A phenylalanine in a surface loop, close to several lysines and arginines, marked the binding site on the target, an AIG2-like gamma-glutamyl cyclotransferase from Alphaproteobacteria. All structures and outcomes described here were computational predictions, and none was verified by experiment.

Target sequence: MTNRKVQVFFYGSFISLSVLEEAGIKKRAFAPACIHGYEMLMQPVANLHENGDGVVYGILANLTHEELDTLYTTHLSSFTDYEYHPEAMLVTTRGGKIVPALVYVCDNMKPEQAKTEYIEKVLKAAKSYGFPGWYIDHIESHRPLDDPKKRN

Starting minibinder (70 residues): SEEEEKLKARIRDLEERFEKALAAGDLKGMQALLREAVEAAGWGTDSMDLLTGPADVEFMFRFLAREVLN

Computed backbone of the complex, before any changes:
Amino acid sequence: MTNRKVQVFFYGSFISLSVLEEAGIKKRAFAPACIHGYEMLMQPVANLHENGDGVVYGILANLTHEELDTLYTTHLSSFTDYEYHPEAMLVTTRGGKIVPALVYVCDNMKPEQAKTEYIEKVLKAAKSYGFPGWYIDHIESHRPLDDPKKRN
Amino acid sequence: SEEEEKLKARIRDLEERFEKALAAGDLKGMQALLREAVEAAGWGTDSMDLLTGPADVEFMFRFLAREVLN
Repeated sequence: MTNRKVQVFFYGSFISLSVLEEAGIKKRAFAPACIHGYEMLMQPVANLHENGDGVVYGILANLTHEELDTLYTTHLSSFTDYEYHPEAMLVTTRGGKIVPALVYVCDNMKPEQAKTEYIEKVLKAAKSYGFPGWYIDHIESHRPLDDPKKRN
Repeated sequence: SEEEEKLKARIRDLEERFEKALAAGDLKGMQALLREAVEAAGWGTDSMDLLTGPADVEFMFRFLAREVLN
């Protein structure tokens, strides 16, 4: 058997290397990237929705199947009851390279407010990676109504 | 620790050399220095082939250096 690595695009809290490390996933090089044709919503955790003009920012990284299983079964269950499943999508790097990657999505998420703690994890990484200001504002817009930093 | 301080010293040396390669527009040199830094830090290297432009190489180098030095 081989521990083949697969390319994965993360767009929620797993864009953070420290979140991955908490799940037992060793730090590694990654590439900032985006996908088109979707928008990201956090209701209550990150998920993708079709939107023809939408763009979602995240990172491309290589993980083994075992590492992905750890993330999307064991670790994910510690903060949400939702299950995610991989789909293949085309992802664009900042250098213009277009590559196929696995992208994990949930097909039955019921909308509810995200928790401040979750939003803050995504924001910290997104800001440090230099995602566009409108995208940072988009993430901020998901703060729950009882969050003192909520602008609307 | 002594190992941690040796790594920081190695990364500071690589950073100085990276600045020279960046100033010279030497993309191949920048890529080689990034690989040295990634390997020295014990990070996984598999996604490095996706860092093809100077801006991406600079991003990853500076991100890694920040993670190690601070």

The starting binder engaged the target through a loop and its third helix. From the loop, Trp43 lay against target Leu17, Lys27 and Arg28, Gly44 paired with the target backbone, Asp46 formed a salt bridge with target Lys5, and Leu50 rested on target Gln7, Ala31 and Leu60. From the helix, Phe59, Met60 and Phe63 gathered around that phenylalanine, target Phe30. Each mutant was made from, and compared with, the incumbent, the best binder up to that point.

The call for glycine 44 to tyrosine, aspartate 46 to leucine and leucine 50 to valine was that predicted binding was flat. Tyr44 gained packing on target Lys26 and Arg28 but lost a backbone hydrogen bond, Leu46 gave up the salt bridge to target Lys5, and Val50 shifted toward target Phe30. Gains and losses may have cancelled, and the incumbent stayed.

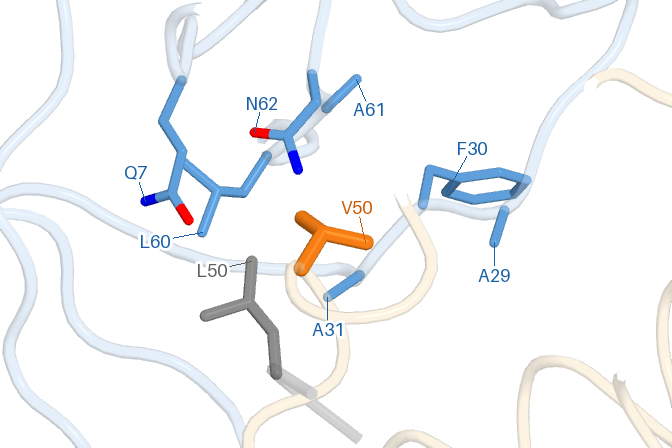
Leucine 50 to valine near target Gln7, Phe30 and Leu60, with the old side chain gray, the new one orange and target residues blue. Throughout, dashed lines are the polar contacts of just the one model drawn; the text counts only contacts that most of the models share.

When leucine 50 to glutamate and phenylalanine 59 to lysine were modeled, the complex was greatly destabilized. The binder could no longer be placed reliably, so no new contacts could be read. Charges had replaced two nonpolar contacts, including that of Phe59 with target Phe30, Pro32 and Tyr129, and burying either would plausibly be costly.

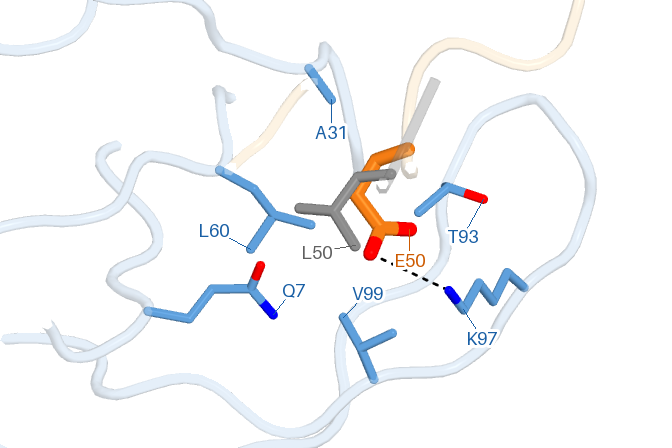
Leucine 50 to glutamate, with target Gln7, Ala31 and Leu60.

Aspartate 46 to arginine with leucine 51 to alanine was predicted to be a large impairment. Arg46 only grazed target Lys5 and Asn62, and Ala51 lost hold of target Ala31. A positive charge probably suited the neighborhood of the lysine poorly, although the lost packing could also have contributed.

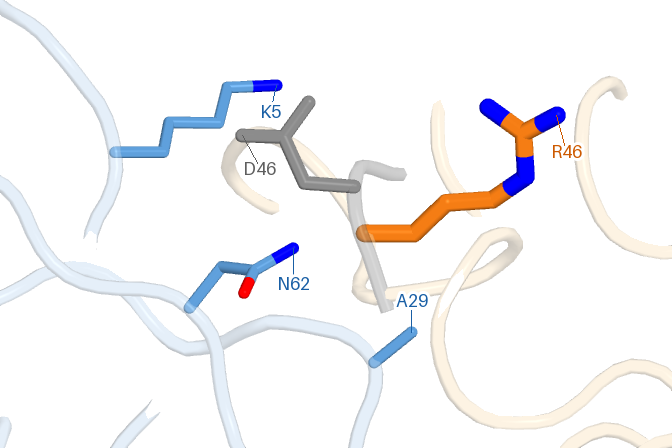
Aspartate 46 to arginine, with target Lys5, Ala29 and Asn62.

For tryptophan 43 to aspartate, glycine 44 to aspartate and methionine 60 to tryptophan, predicted binding was sharply down. The new aspartates paired with target Lys27 and Lys5, and Trp60 spread across target Leu17 and the Phe30 loop. However, position 43 lost target Leu17 and Arg28, position 44 lost its backbone pairing, and Asp46 lost its salt bridge. The new contacts apparently did not compensate.

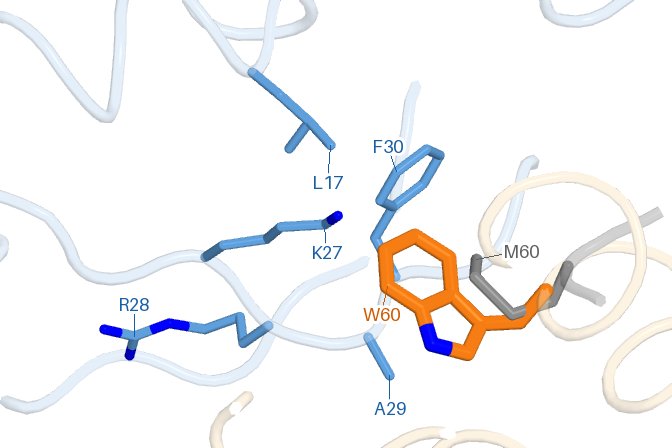
Methionine 60 to tryptophan, with target Leu17 and Lys27 through Phe30.

When tryptophan 43 to tyrosine, leucine 50 to isoleucine and threonine 52 to aspartate were modeled, the complex was stabilized. Tyr43 preserved the tryptophan's contacts, and Ile50 settled on target Gln7, Leu60, Ala61 and Asn62. Asp52 formed a salt bridge with target Lys97 where threonine had made no lasting contact, a plausible but unisolated source of the gain. This mutant became the incumbent.

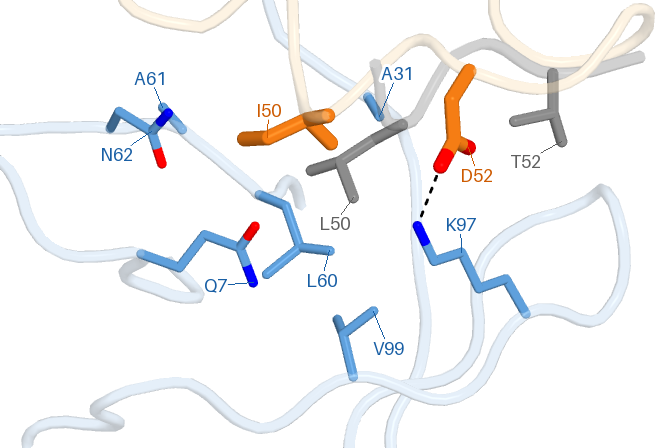
Leucine 50 to isoleucine and threonine 52 to aspartate, with target Gln7, Leu60, Asn62 and Lys97.

Tyrosine 43 to tryptophan, isoleucine 50 to leucine and leucine 51 to phenylalanine amounted to a probable impairment. The first two restored starting residues, both still packed on the target. Phe51 lay on target Ala29 and Phe30 instead of Ala31, and Gly44 lost its backbone hydrogen bond to target Ala29, suggesting that the larger ring displaced the binder loop.

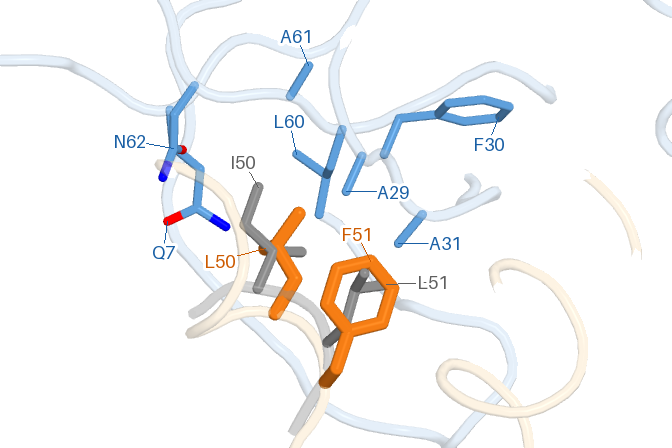
Isoleucine 50 to leucine and leucine 51 to phenylalanine, with target Gln7, Ala29, Phe30 and Ala31.

With glycine 44 to aspartate and alanine 55 to glutamate, predicted binding was up. Asp44 formed salt bridges with target Lys5 and Arg28, packed on Lys26 and kept the backbone bond to Lys27, though it approached the like-charged target Glu67. Glu55, like the alanine, only brushed target Gly95, so charge pairing at position 44 was the likelier explanation. Both substitutions were carried forward.

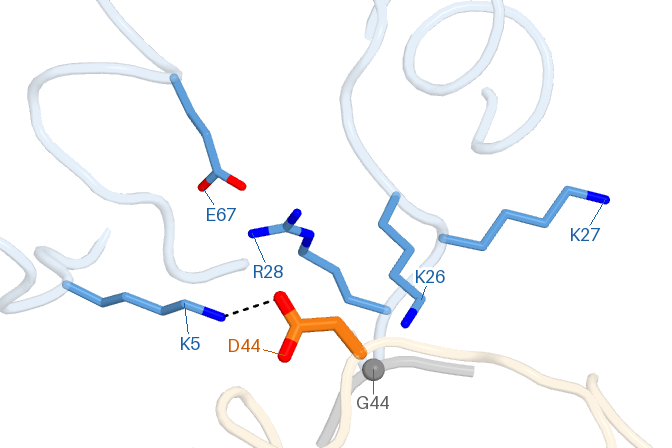
Glycine 44 to aspartate, with target Lys5, Lys26, Lys27, Arg28 and Glu67.

Modeling isoleucine 11 to methionine, glycine 53 to methionine and methionine 60 to phenylalanine stabilized the complex. Position 11 stayed out of the interface. Met53 added packing on target Gly95 and Lys97, and Phe60 reached target Arg28 while retaining Ala29 and Phe30. Either side chain could have helped by covering more surface, and all three substitutions entered the incumbent.

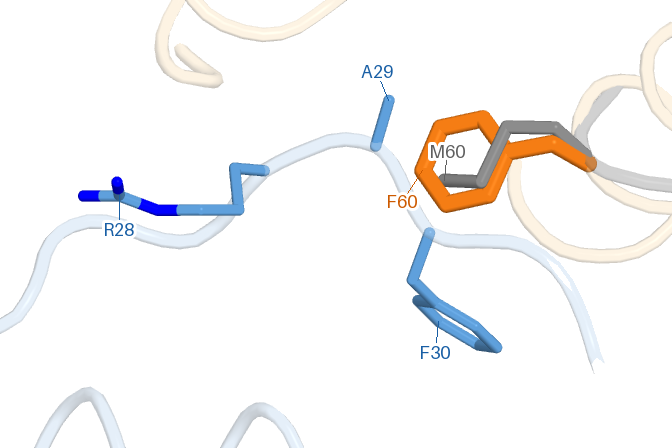
Methionine 60 to phenylalanine, with target Arg28, Ala29 and Phe30.

Phenylalanine 59 to methionine with phenylalanine 63 to leucine was a probable impairment, and a large one. Met59 kept the same partners, but Leu63 lost target Leu17 and Phe30, retaining only Tyr129. This aromatic patch appeared to prefer the breadth of rings to nonpolar character alone.

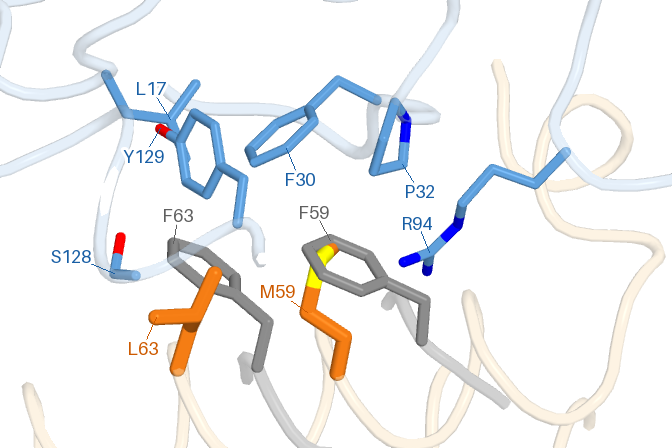
Phenylalanine 59 to methionine and phenylalanine 63 to leucine, with target Leu17, Phe30, Pro32 and Tyr129.

The call for glycine 42 to serine, tyrosine 43 to aspartate and methionine 48 to isoleucine was a steep fall in predicted binding. Ser42 made no stable contact, and Ile48 gained target Ala29. Asp43 scarcely reached target Lys27, where tyrosine had packed on both Lys27 and Arg28. Their long side chains may have needed a broad surface at this position more than an opposite charge.

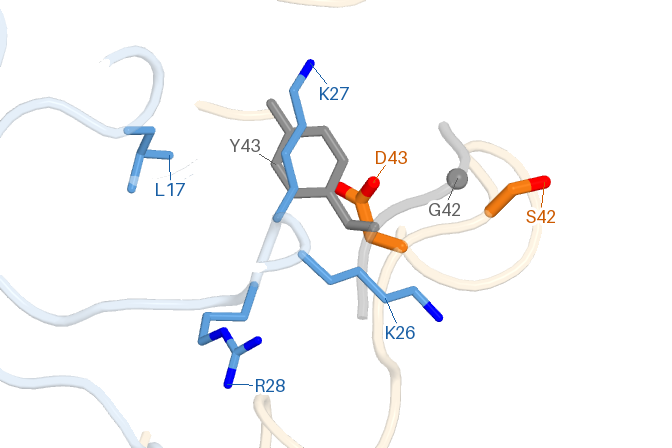
Tyrosine 43 to aspartate and glycine 42 to serine, with target Lys26, Lys27 and Arg28.

When serine 47 to aspartate, leucine 51 to phenylalanine and arginine 62 to lysine were modeled, the complex was destabilized. Asp47 left target Arg28 without forming a salt bridge, and binder position 62 remained uninvolved. Phe51 again failed to keep target Ala31, consistent with leucine being the better fit.

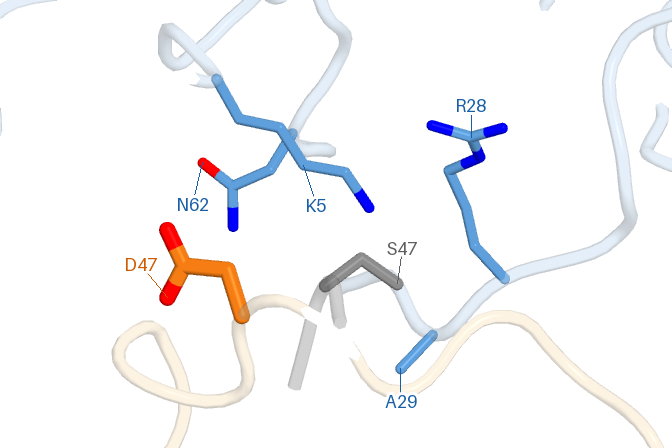
Serine 47 to aspartate, with target Lys5, Arg28 and Asn62.

Methionine 48 to tyrosine with aspartate 56 to tyrosine was predicted to impair binding severely. Tyr48 found no steady partner. Tyr56 packed more widely and bonded to the target backbone at Pro32 and Arg94, but gave up the aspartate's hydrogen bonds to target Thr93 and Gly95. Binder Ser47, Asp49 and Ile50 also lost contacts, so the added bulk may have unseated the loop.

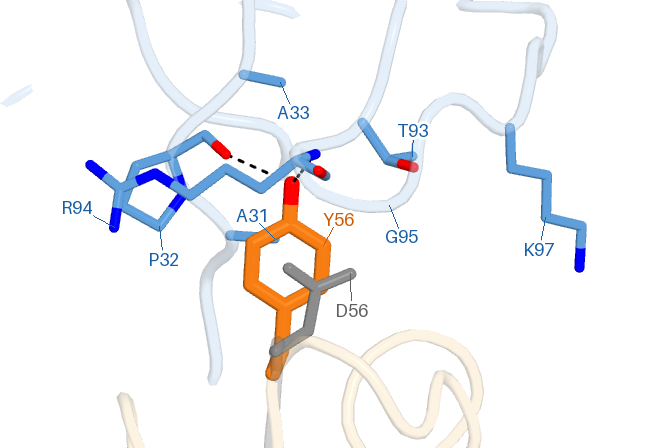
Aspartate 56 to tyrosine, with target Ala31, Pro32, Thr93, Arg94 and Gly95.

For tyrosine 43 to arginine and phenylalanine 63 to valine, predicted binding was far down. Arg43 lost target Arg28 and placed a positive charge beside target Lys27, while Val63 kept target Phe30 but lost Leu17 and Tyr129. Repulsion and reduced packing were both plausible causes.

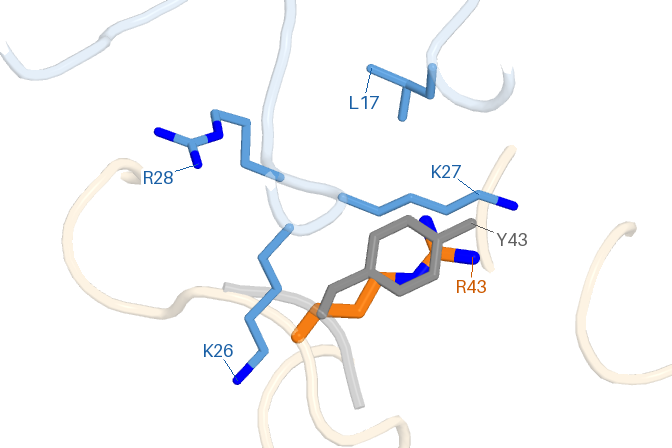
Tyrosine 43 to arginine, with target Leu17, Lys27 and Arg28.

When tyrosine 43 to leucine, methionine 53 to glutamate and aspartate 56 to proline were modeled, the complex was strongly destabilized. Leu43 retained the tyrosine's partners, and Glu53 traded packing on target Gly95 for a hydrogen bond to Thr93. Pro56 lost both of the aspartate's hydrogen bonds and might have distorted the third helix, making it a reasonable suspect.

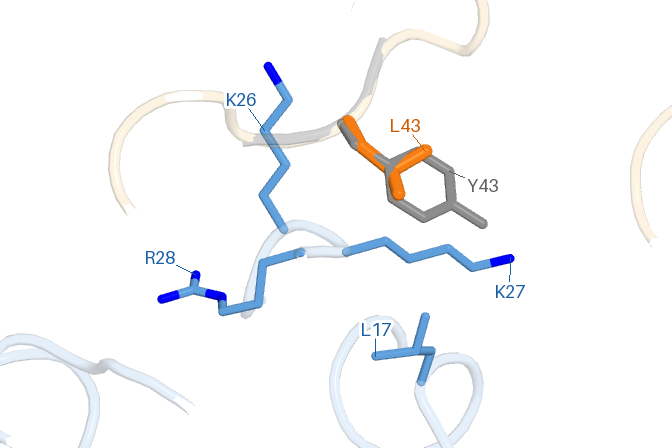
Tyrosine 43 to leucine, with target Leu17, Lys27 and Arg28.

Leucine 51 to isoleucine, aspartate 56 to threonine and phenylalanine 60 to tyrosine proved a large predicted impairment. Ile51 lost target Ala31, and Tyr60 exchanged packing on target Arg28 for a hydrogen bond to its backbone. Thr56, though small and polar, did not reproduce the bonds to target Thr93 and Gly95, which suggested a specific role for the carboxylate.

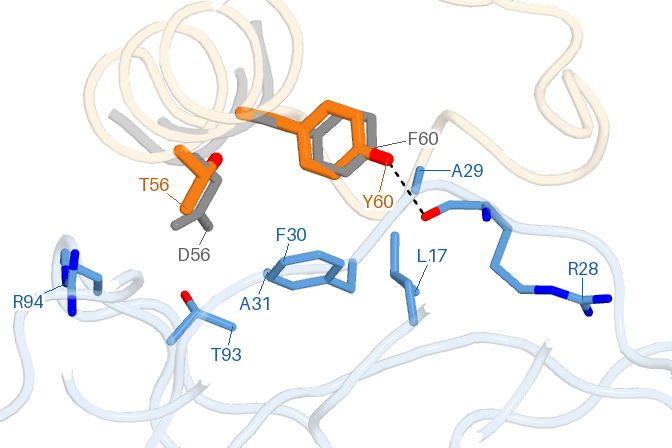
Phenylalanine 60 to tyrosine and aspartate 56 to threonine, with target Arg28, Phe30, Ala31 and Thr93.

The call for aspartate 44 to glycine, methionine 53 to aspartate and phenylalanine 60 to methionine was that predicted binding was sharply down. Gly44 had no salt bridges, although binder Asp46 took over target Lys5 and Arg28. Asp53 lost target Lys97, and Met60 lost target Arg28. With the charge pairs replaced, reduced packing may have accounted for much of the decline.

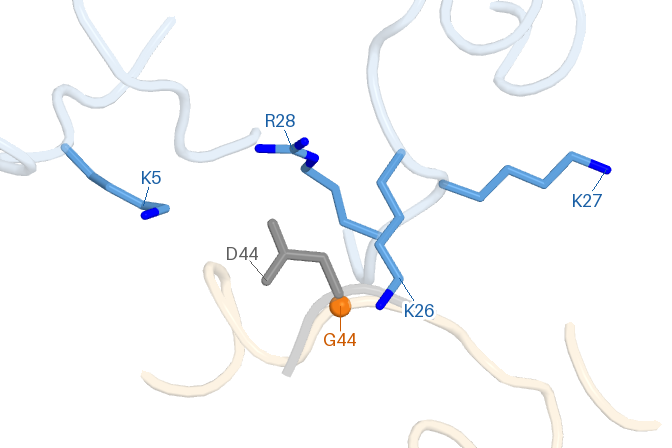
Aspartate 44 to glycine, with target Lys5, Lys26, Lys27 and Arg28.

When tyrosine 43 to tryptophan and isoleucine 50 to leucine were modeled, the complex was essentially unaffected, and the incumbent was retained. Trp43 exchanged target Arg28 for Leu17, and Leu50 exchanged target Gln7 for Leu60. Tolerance of this pair hinted that Phe51 had caused the earlier decline when all three were combined, although the surrounding sequence had since changed.

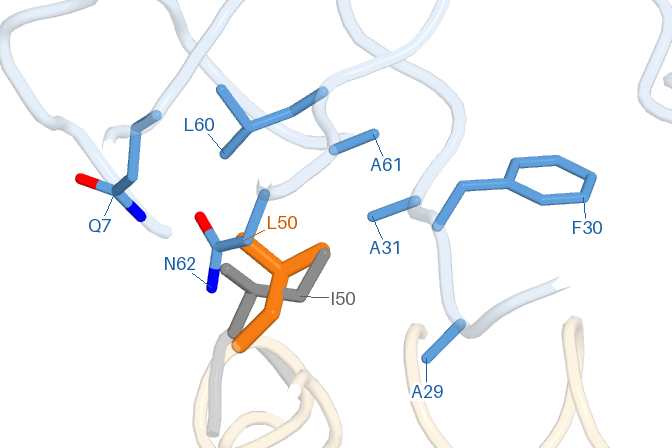
Isoleucine 50 to leucine, with target Gln7, Phe30, Leu60 and Ala61.

Isoleucine 50 to leucine, methionine 53 to glycine and arginine 66 to lysine were a probable impairment. Leu50 remained packed, and Lys66 lost only a marginal contact with target Ser128. Gly53 left target Gly95 and Lys97 altogether, so removal of the methionine was the most likely cause.

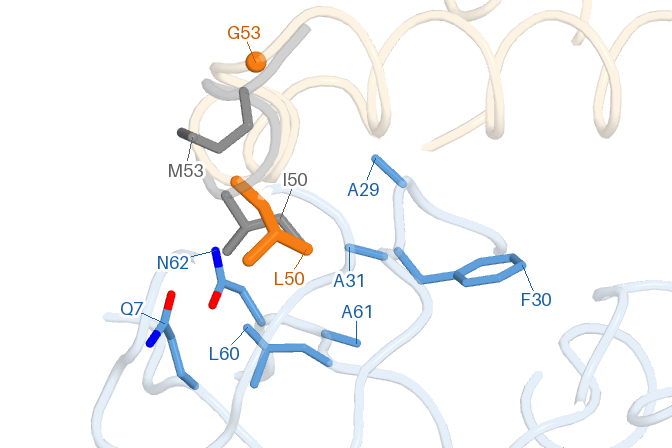
Isoleucine 50 to leucine and methionine 53 to glycine, with target Gln7, Phe30 and Leu60.

The best design overall carried Met11, Tyr43, Asp44, Ile50, Asp52, Met53, Glu55 and Phe60. It was predicted to bind far better than the starting design, with a confidently modeled interface.

Final sequence: SEEEEKLKARMRDLEERFEKALAAGDLKGMQALLREAVEAAGYDTDSMDILDMPEDVEFFFRFLAREVLN

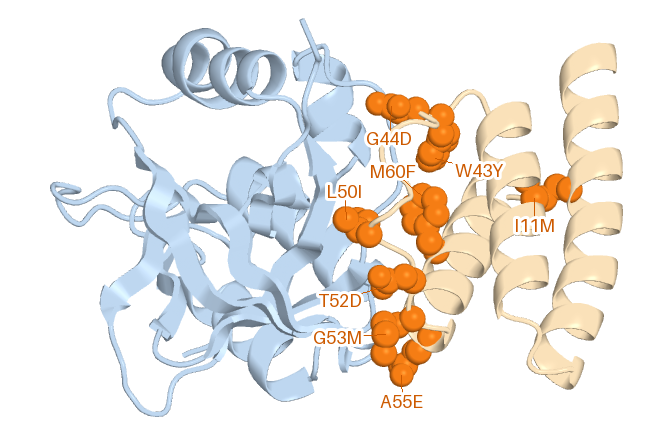
The final complex, with the target pale blue, the binder pale orange and side chains that differ from the start as orange spheres.

The predictions favored phenylalanines at binder positions 59, 60 and 63, surrounding target Phe30 and extending to Leu17, Arg28, Pro32 and Tyr129. In the binder loop they favored tyrosine or tryptophan at 43 against target Lys27, a branched nonpolar residue at 50, leucine at 51 and methionine at 53. Aspartates were favored where they had defined target partners: at 44 with Lys5 and Arg28, at 52 with Lys97, and at 56 with Thr93 and the Gly95 backbone.

The predictions disfavored mutants that put arginine at binder position 43 or 46 beside target lysines, charge at 43, 50 or 59, smaller side chains at 63, or a ring at 51, and those that replaced Asp56. Because substitutions were always made in groups, these preferences remained inferences, best supported where a position gave the same result in several mutants.